Client: The target is a 4Fe-4S Wbl-type domain-containing protein from Acrocarpospora: MTLLQLPRTIAPPNTLSDLNELRLTVMAYGTCRGTTNPDAWFPDEPDWEDDSQEATEARGTHKQTARMLCGGCPVRAECLEAALAEEQLLPRSAIHGIRGARSAWERLKLRRSRQRSATRQTRKAA

The starting minibinder is: HRRRDFSEETFRALLELARNALPFFEGASADNHPFFYILVRDWIKILRAIIKDTDDPAEKAVLRQLLQQFEELAERLYREEEDD

Computed backbone of the complex, before any changes:
Amino acid sequence: MTLLQLPRTIAPPNTLSDLNELRLTVMAYGTCRGTTNPDAWFPDEPDWEDDSQEATEARGTHKQTARMLCGGCPVRAECLEAALAEEQLLPRSAIHGIRGARSAWERLKLRRSRQRSATRQTRKAA
Amino acid sequence: HRRRDFSEETFRALLELARNALPFFEGASADNHPFFYILVRDWIKILRAIIKDTDDPAEKAVLRQLLQQFEELAERLYREEEDD
Repeated sequence: MTLLQLPRTIAPPNTLSDLNELRLTVMAYGTCRGTTNPDAWFPDEPDWEDDSQEATEARGTHKQTARMLCGGCPVRAECLEAALAEEQLLPRSAIHGIRGARSAWERLKLRRSRQRSATRQTRKAA
Repeated sequence: HRRRDFSEETFRALLELARNALPFFEGASADNHPFFYILVRDWIKILRAIIKDTDDPAEKAVLRQLLQQFEELAERLYREEEDD
């Protein structure tokens, strides 16, 4: 897999049943099942608006940590999509932790990117 | 008067997601303990945030009952991890 290539992509779930299938898949095959340190999934996140050098470095560290914890997980795509679906309606302050090889910051950015793309597609279809 | 920043439809969708998630995690086994702990902790944080933004006492009470169930589950999962 390259940065440009699709990691194994999963359509966002449309129903609770679809979401539960993603959850079942993660429960069955997630490599985090073997961790002795679950707190590693909850690094302290800088405030969303903080653009200091310290915040930028922390986000880079969290990005690397997410790759180290979940990068080899065969179901990281399912885990990510489940997280995004659960978080879609939540304020930024309620979004924490590493899910699906992505930090909370990365998932918030991905959510925003998808919302902007969905708006563009809606205008093209009209 | 202050309402939640999200619609009633959005509130009901969040409530359904939380209710749907809880029995799913109650089937946790020792094999999956750390993973379920991560997810249950995430749901606890979600529910606390929603409760904070909810003004209706009846809705708040329902959410608090769900939160308590998740917190009891987290205690059970955390305690099992420490014994290992």

Consultant: All structures and binding changes here are computed predictions, not observations.

Client: True or false: a binder with L17→Y and D42→S would outperform the starting design.

Consultant: False, they are predicted to tie. Y17 rests against target L16, L19 and E86, where leucine only grazes the surface. S42 meets target F42 and escapes the like charges of E86 and E87, but gives up a salt bridge to R99. Gains and losses may cancel. The start remains the incumbent.

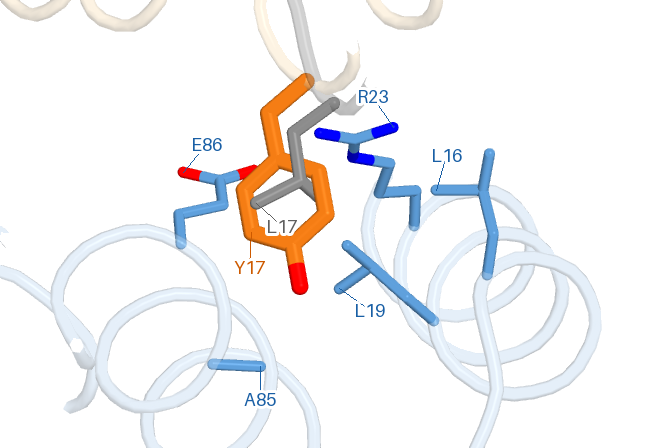
L17→Y near target L16, L19 and E86, with the old side chain gray, the new one orange and target residues blue. The close-ups each come from a single predicted structure, whose polar contacts are dashed; the discussion ignores those that don't recur across predictions.

Client: Would N20→Y be expected to raise or lower binding?

Consultant: Lower it, and by a lot. Binder N20 touches target L16 and hydrogen-bonds to target N20 and R23. The tyrosine candidate cannot be placed reliably, so I can only infer that the ring disrupts a close polar fit.

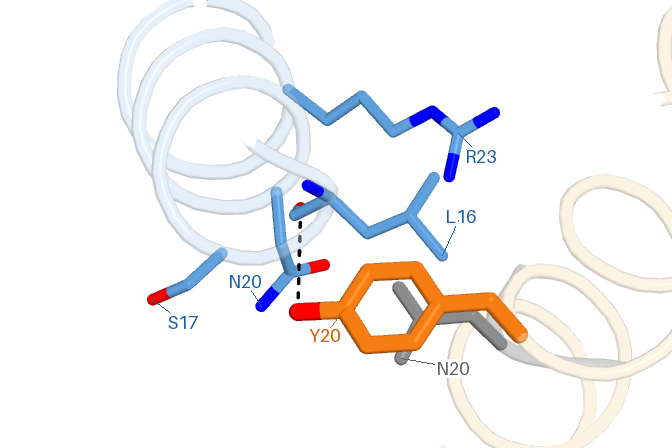
N20→Y beside target L16, N20 and R23.

Client: Say whether E16→R with I50→V raises binding.

Consultant: It doesn't; predicted binding is flat. R16 lies more fully against target L16 than glutamate does, while shortening binder residue 50 trades target L90 for P91. Neither mutation is kept.

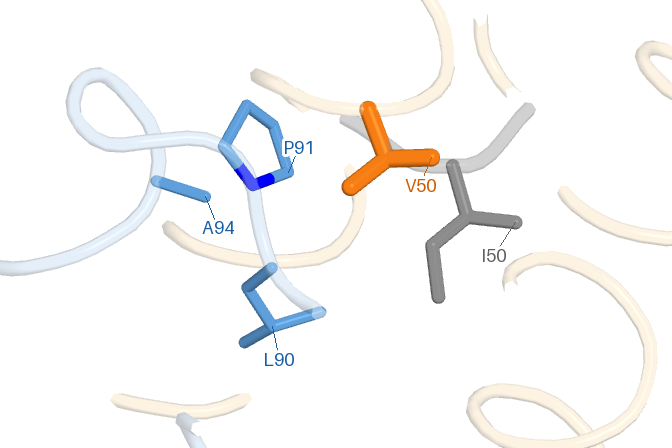
I50→V near target L90, P91 and A94.

Client: If you tried F35→G with A49→T, what would you anticipate?

Consultant: A predicted improvement, so both enter the incumbent. Glycine gives up the ring's contacts with target V26 and M27 and only skims C32 and R33, while binder F25 reaches target M27. T49 adds target S93 to alanine's contact with A94. Removing bulk may let the helices settle differently, but neither mutation can be credited alone.

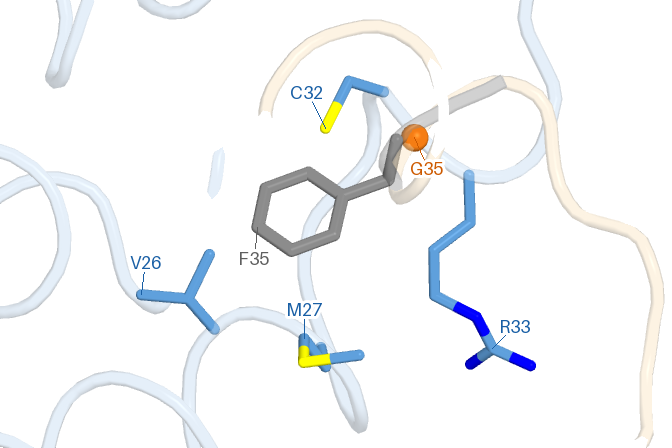
F35→G facing target V26, M27, C32 and R33.

Client: True or false: the candidate with F25→Y and I46→L would outperform the incumbent.

Consultant: False, it is predicted to underperform. Binder residue 25 still meets target M27, and 46 still meets target L90. Binder D42 even moves clear of target E86, so the contacts don't explain the decline.

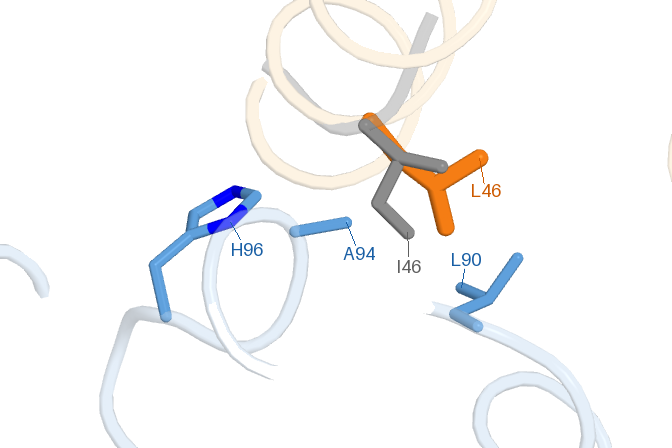
I46→L beside target L90, A94 and H96.

Client: Relative to the incumbent, would W43→K with T49→L be expected to raise or lower binding?

Consultant: Lower it, most likely. Tryptophan lies against target E86; lysine forms a salt bridge there but brings positive charge near target R23 and R99. L49 loses target S93, and binder I50 loses target P91. Repulsion, poorer fit or both could be responsible.

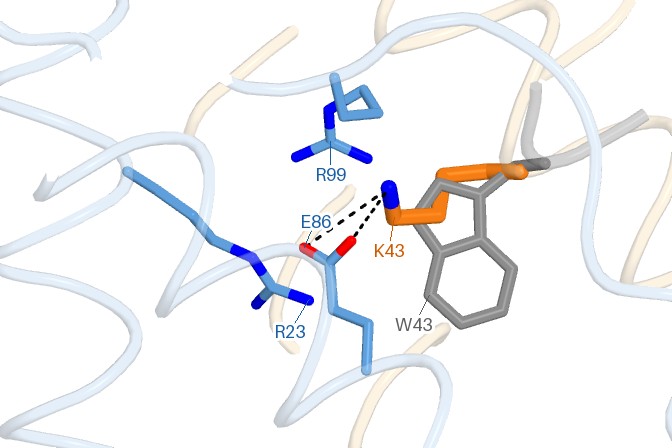
W43→K among target R23, E86 and R99.

Client: Say whether Y37→M raises binding.

Consultant: It doesn't; modelled binding is level. Methionine loses tyrosine's contact with target P38, while binder I38, K45 and I50 pick up target C32, F42 and A94 respectively, perhaps compensating.

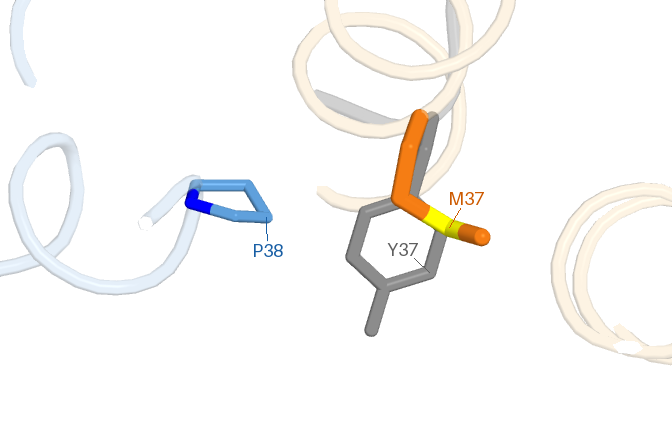
Y37→M near target P38.

Client: What would you anticipate from E16→T?

Consultant: Essentially no predicted change. The shorter threonine, on the first helix, only brushes target L16, suggesting that glutamate's closer contact contributes little.

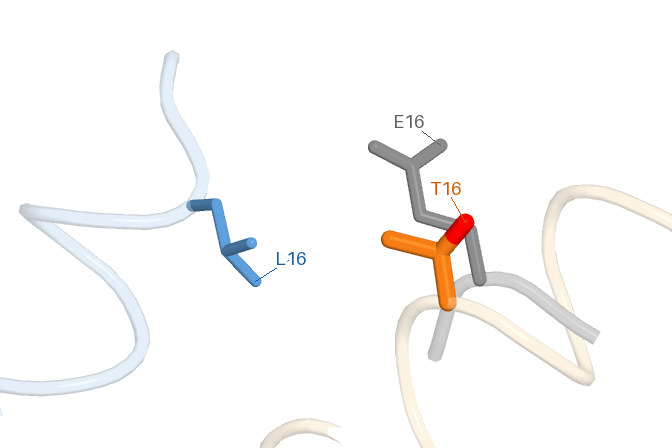
E16→T beside target L16.

Client: True or false: D42→F would outperform the incumbent.

Consultant: True, it is predicted to, and it is carried forward. Aspartate, on the second helix, pairs with target R99 but sits near acidic E86 and E87. Phenylalanine nestles against target F42, G97, I98 and R99, although binder L39 loses its contact with R99. Since the earlier serine candidate also removes the charge yet ties, filling this space probably matters, though that candidate's second mutation clouds the comparison.

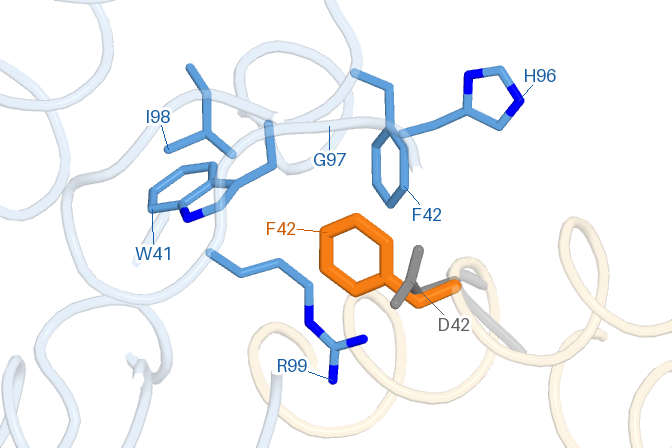
D42→F among target F42, G97, I98 and R99.

Client: Would you expect R41→K to raise or lower binding?

Consultant: Neither; predicted binding is unchanged. Lysine preserves both the salt bridge to target D39 and the contact with target F42, so either long, positive side chain seems to serve. R41 stays.

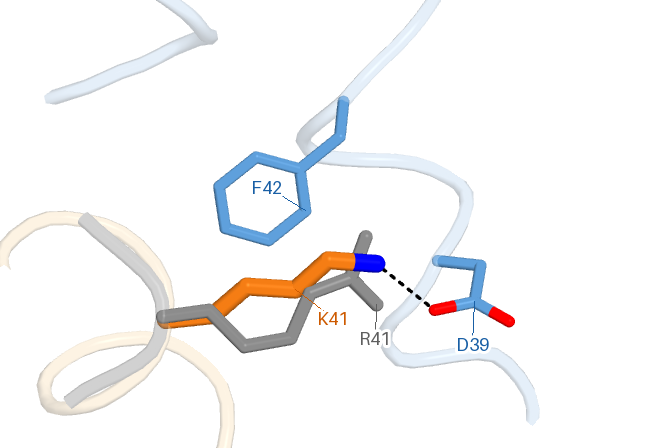
R41→K beside target D39 and F42.

Client: Say whether F36→Y with F42→H raises binding.

Consultant: It doesn't; the prediction is a tie. Y36 meets target M27 just as phenylalanine does. H42 stays against target F42, G97 and R99 and hydrogen-bonds to the I98 backbone, while binder L39 regains target R99. A more polar ring appears acceptable here, but the incumbent stands.

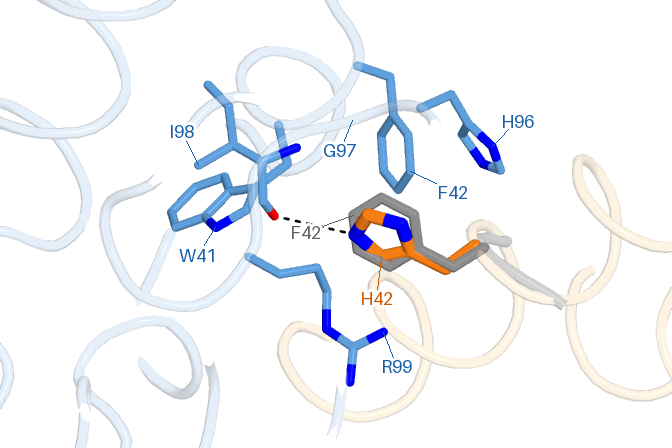
F42→H among target F42, G97, I98 and R99.

Client: If you tried D31→S, what would you anticipate?

Consultant: Essentially no change in computed binding. This loop aspartate only grazes target R33, and serine makes no lasting contact, so there is probably little to lose.

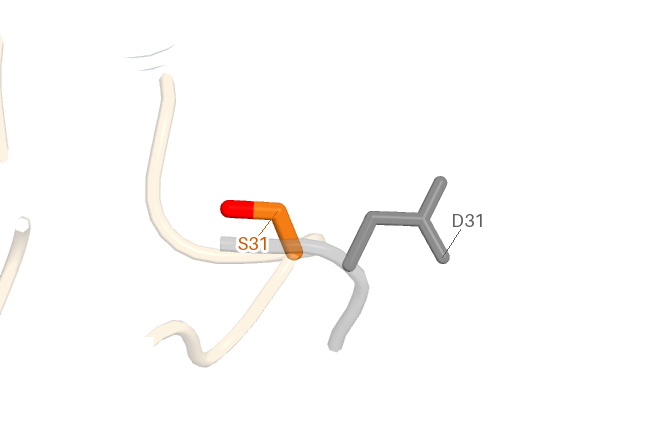
D31→S with the old binder laid onto the new pose, and no target residue near enough to draw.

Client: True or false: T49→F would outperform the incumbent.

Consultant: False, it is expected to underperform. Threonine sits against target S93 and A94. The ring keeps A94 but exchanges S93 for P91, which binder I50 then loses. That suggests a large side chain displaces its neighbour.

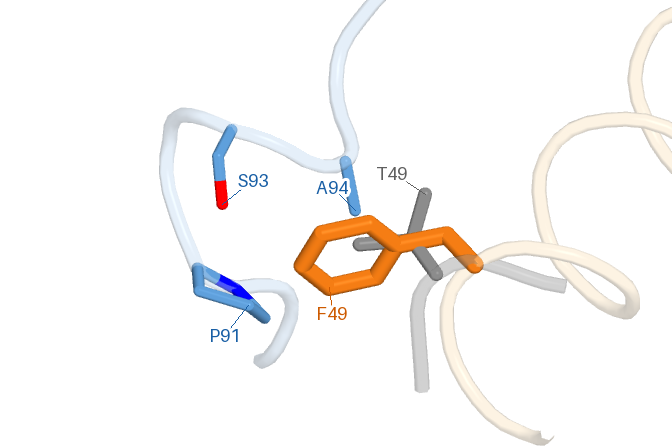
T49→F near target P91, S93 and A94.

Client: Would D53→E be expected to raise or lower binding?

Consultant: Neither, most likely. Glutamate reaches far enough to hydrogen-bond to target S93, which aspartate only brushes, and binder L17 gains a backbone hydrogen bond to target R23. Such bonds may merely replace bonds to water.

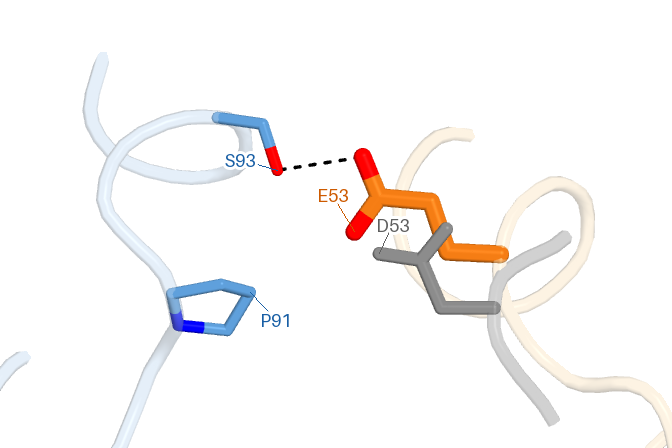
D53→E near target P91 and S93.

Client: Say whether T49→I raises binding.

Consultant: It doesn't; predicted binding holds steady, and T49 stays. Isoleucine, which like threonine branches close to the backbone, keeps target S93 and A94. Both lower-ranked candidates with leucine or phenylalanine here lose S93, so shape may count for more than the hydroxyl.

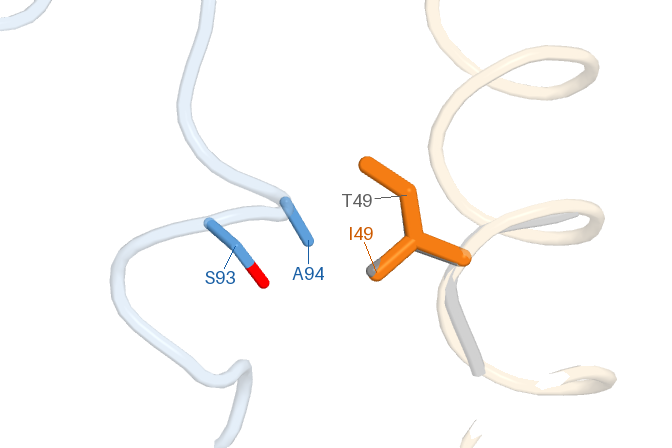
T49→I beside target S93 and A94.

Client: What outcome would you anticipate for F24→Q?

Consultant: An improvement in predicted binding, making this the incumbent. Phenylalanine, on the first helix, lies against target N20, R23, L24 and M27. Glutamine lets go of M27 but keeps the others, hydrogen-bonding to R23 and the backbone of target N20. Its amide seems to satisfy polar groups that a ring can only cover. Binder N20 loses its bond to target R23, but binder A21 and F25 now meet that arginine, and T49 hydrogen-bonds to target H96.

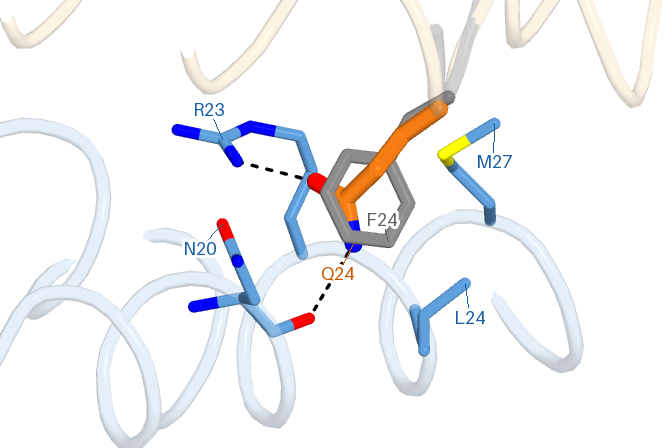
F24→Q facing target N20, R23, L24 and M27.

Client: True or false: Q24→A would outperform the incumbent.

Consultant: False, it is predicted to fall behind. Alanine loses glutamine's hydrogen bonds and scarcely reaches target N20 and M27. Binder N20 recovers its bond to target R23, but binder F25, F42 and T49 lose target R23, I98 and H96 respectively. Glutamine's advantage therefore seems to go beyond being smaller than phenylalanine.

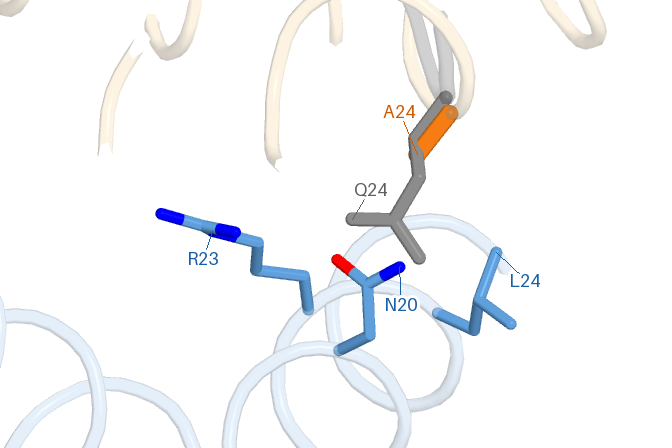
Q24→A facing target N20, R23 and L24.

Client: Would F6→I with Y78→I be expected to raise or lower binding?

Consultant: Neither; I expect no change. Both sit in binder loops. Residue 6 has no stable target contact either way, and I78 loses tyrosine's contact with target P38 at no apparent cost.

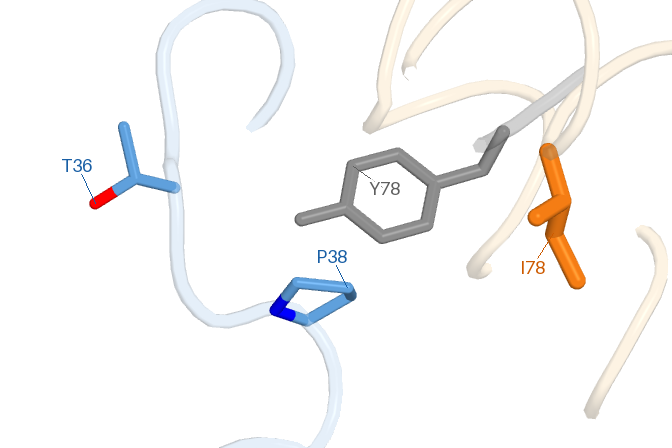
Y78→I near target T36 and P38.

Client: Say whether F6→I alone raises binding.

Consultant: It doesn't; computed binding is flat, consistent with neither side chain holding on to the target.

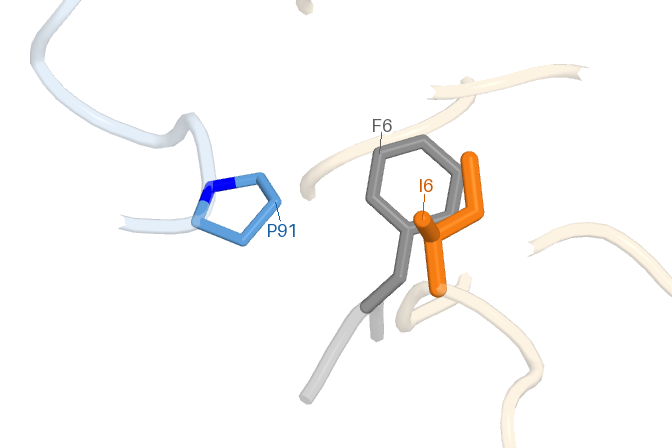
F6→I with target P91.

Client: Which design is best overall?

Consultant: The one carrying F24→Q, F35→G, D42→F and A49→T. It is predicted to bind far better than the start, with a confidently modelled interface: HRRRDFSEETFRALLELARNALPQFEGASADNHPGFYILVRFWIKILRTIIKDTDDPAEKAVLRQLLQQFEELAERLYREEEDD

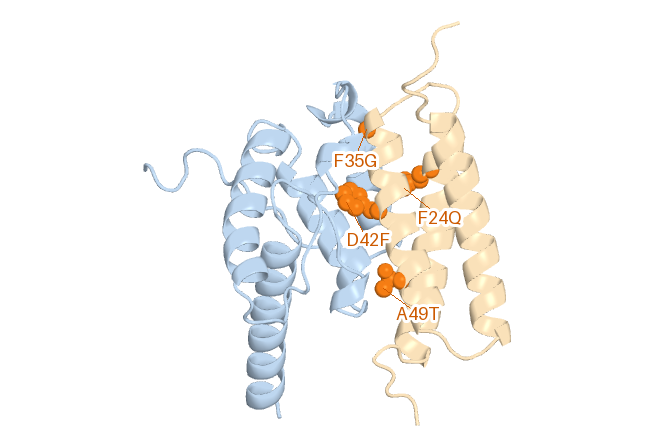
The final complex, with the target pale blue, the binder pale orange and side chains that differ from the start as orange spheres.

Client: What does this target want from a binder?

Consultant: On the first helix, the predictions favor amides, asparagine at 20 and glutamine at 24, facing target N20 and R23. On the second, they favor a ring at 42, phenylalanine or perhaps histidine, against target F42 and G97 to R99. At 49, threonine or isoleucine fits against target S93 and A94. Glycine at 35 is favored together with T49, though their shares are unresolved.

Around these, the best design keeps a positive residue at 41 for target D39, W43 against target E86, and F25 and I46 against target M27 and L90. Binder positions 6, 16, 31, 37, 53 and 78 look tolerant.

The predictions argue most strongly against tyrosine at 20, and also against alanine at 24, phenylalanine at 49, and the pairs F25→Y with I46→L and W43→K with T49→L.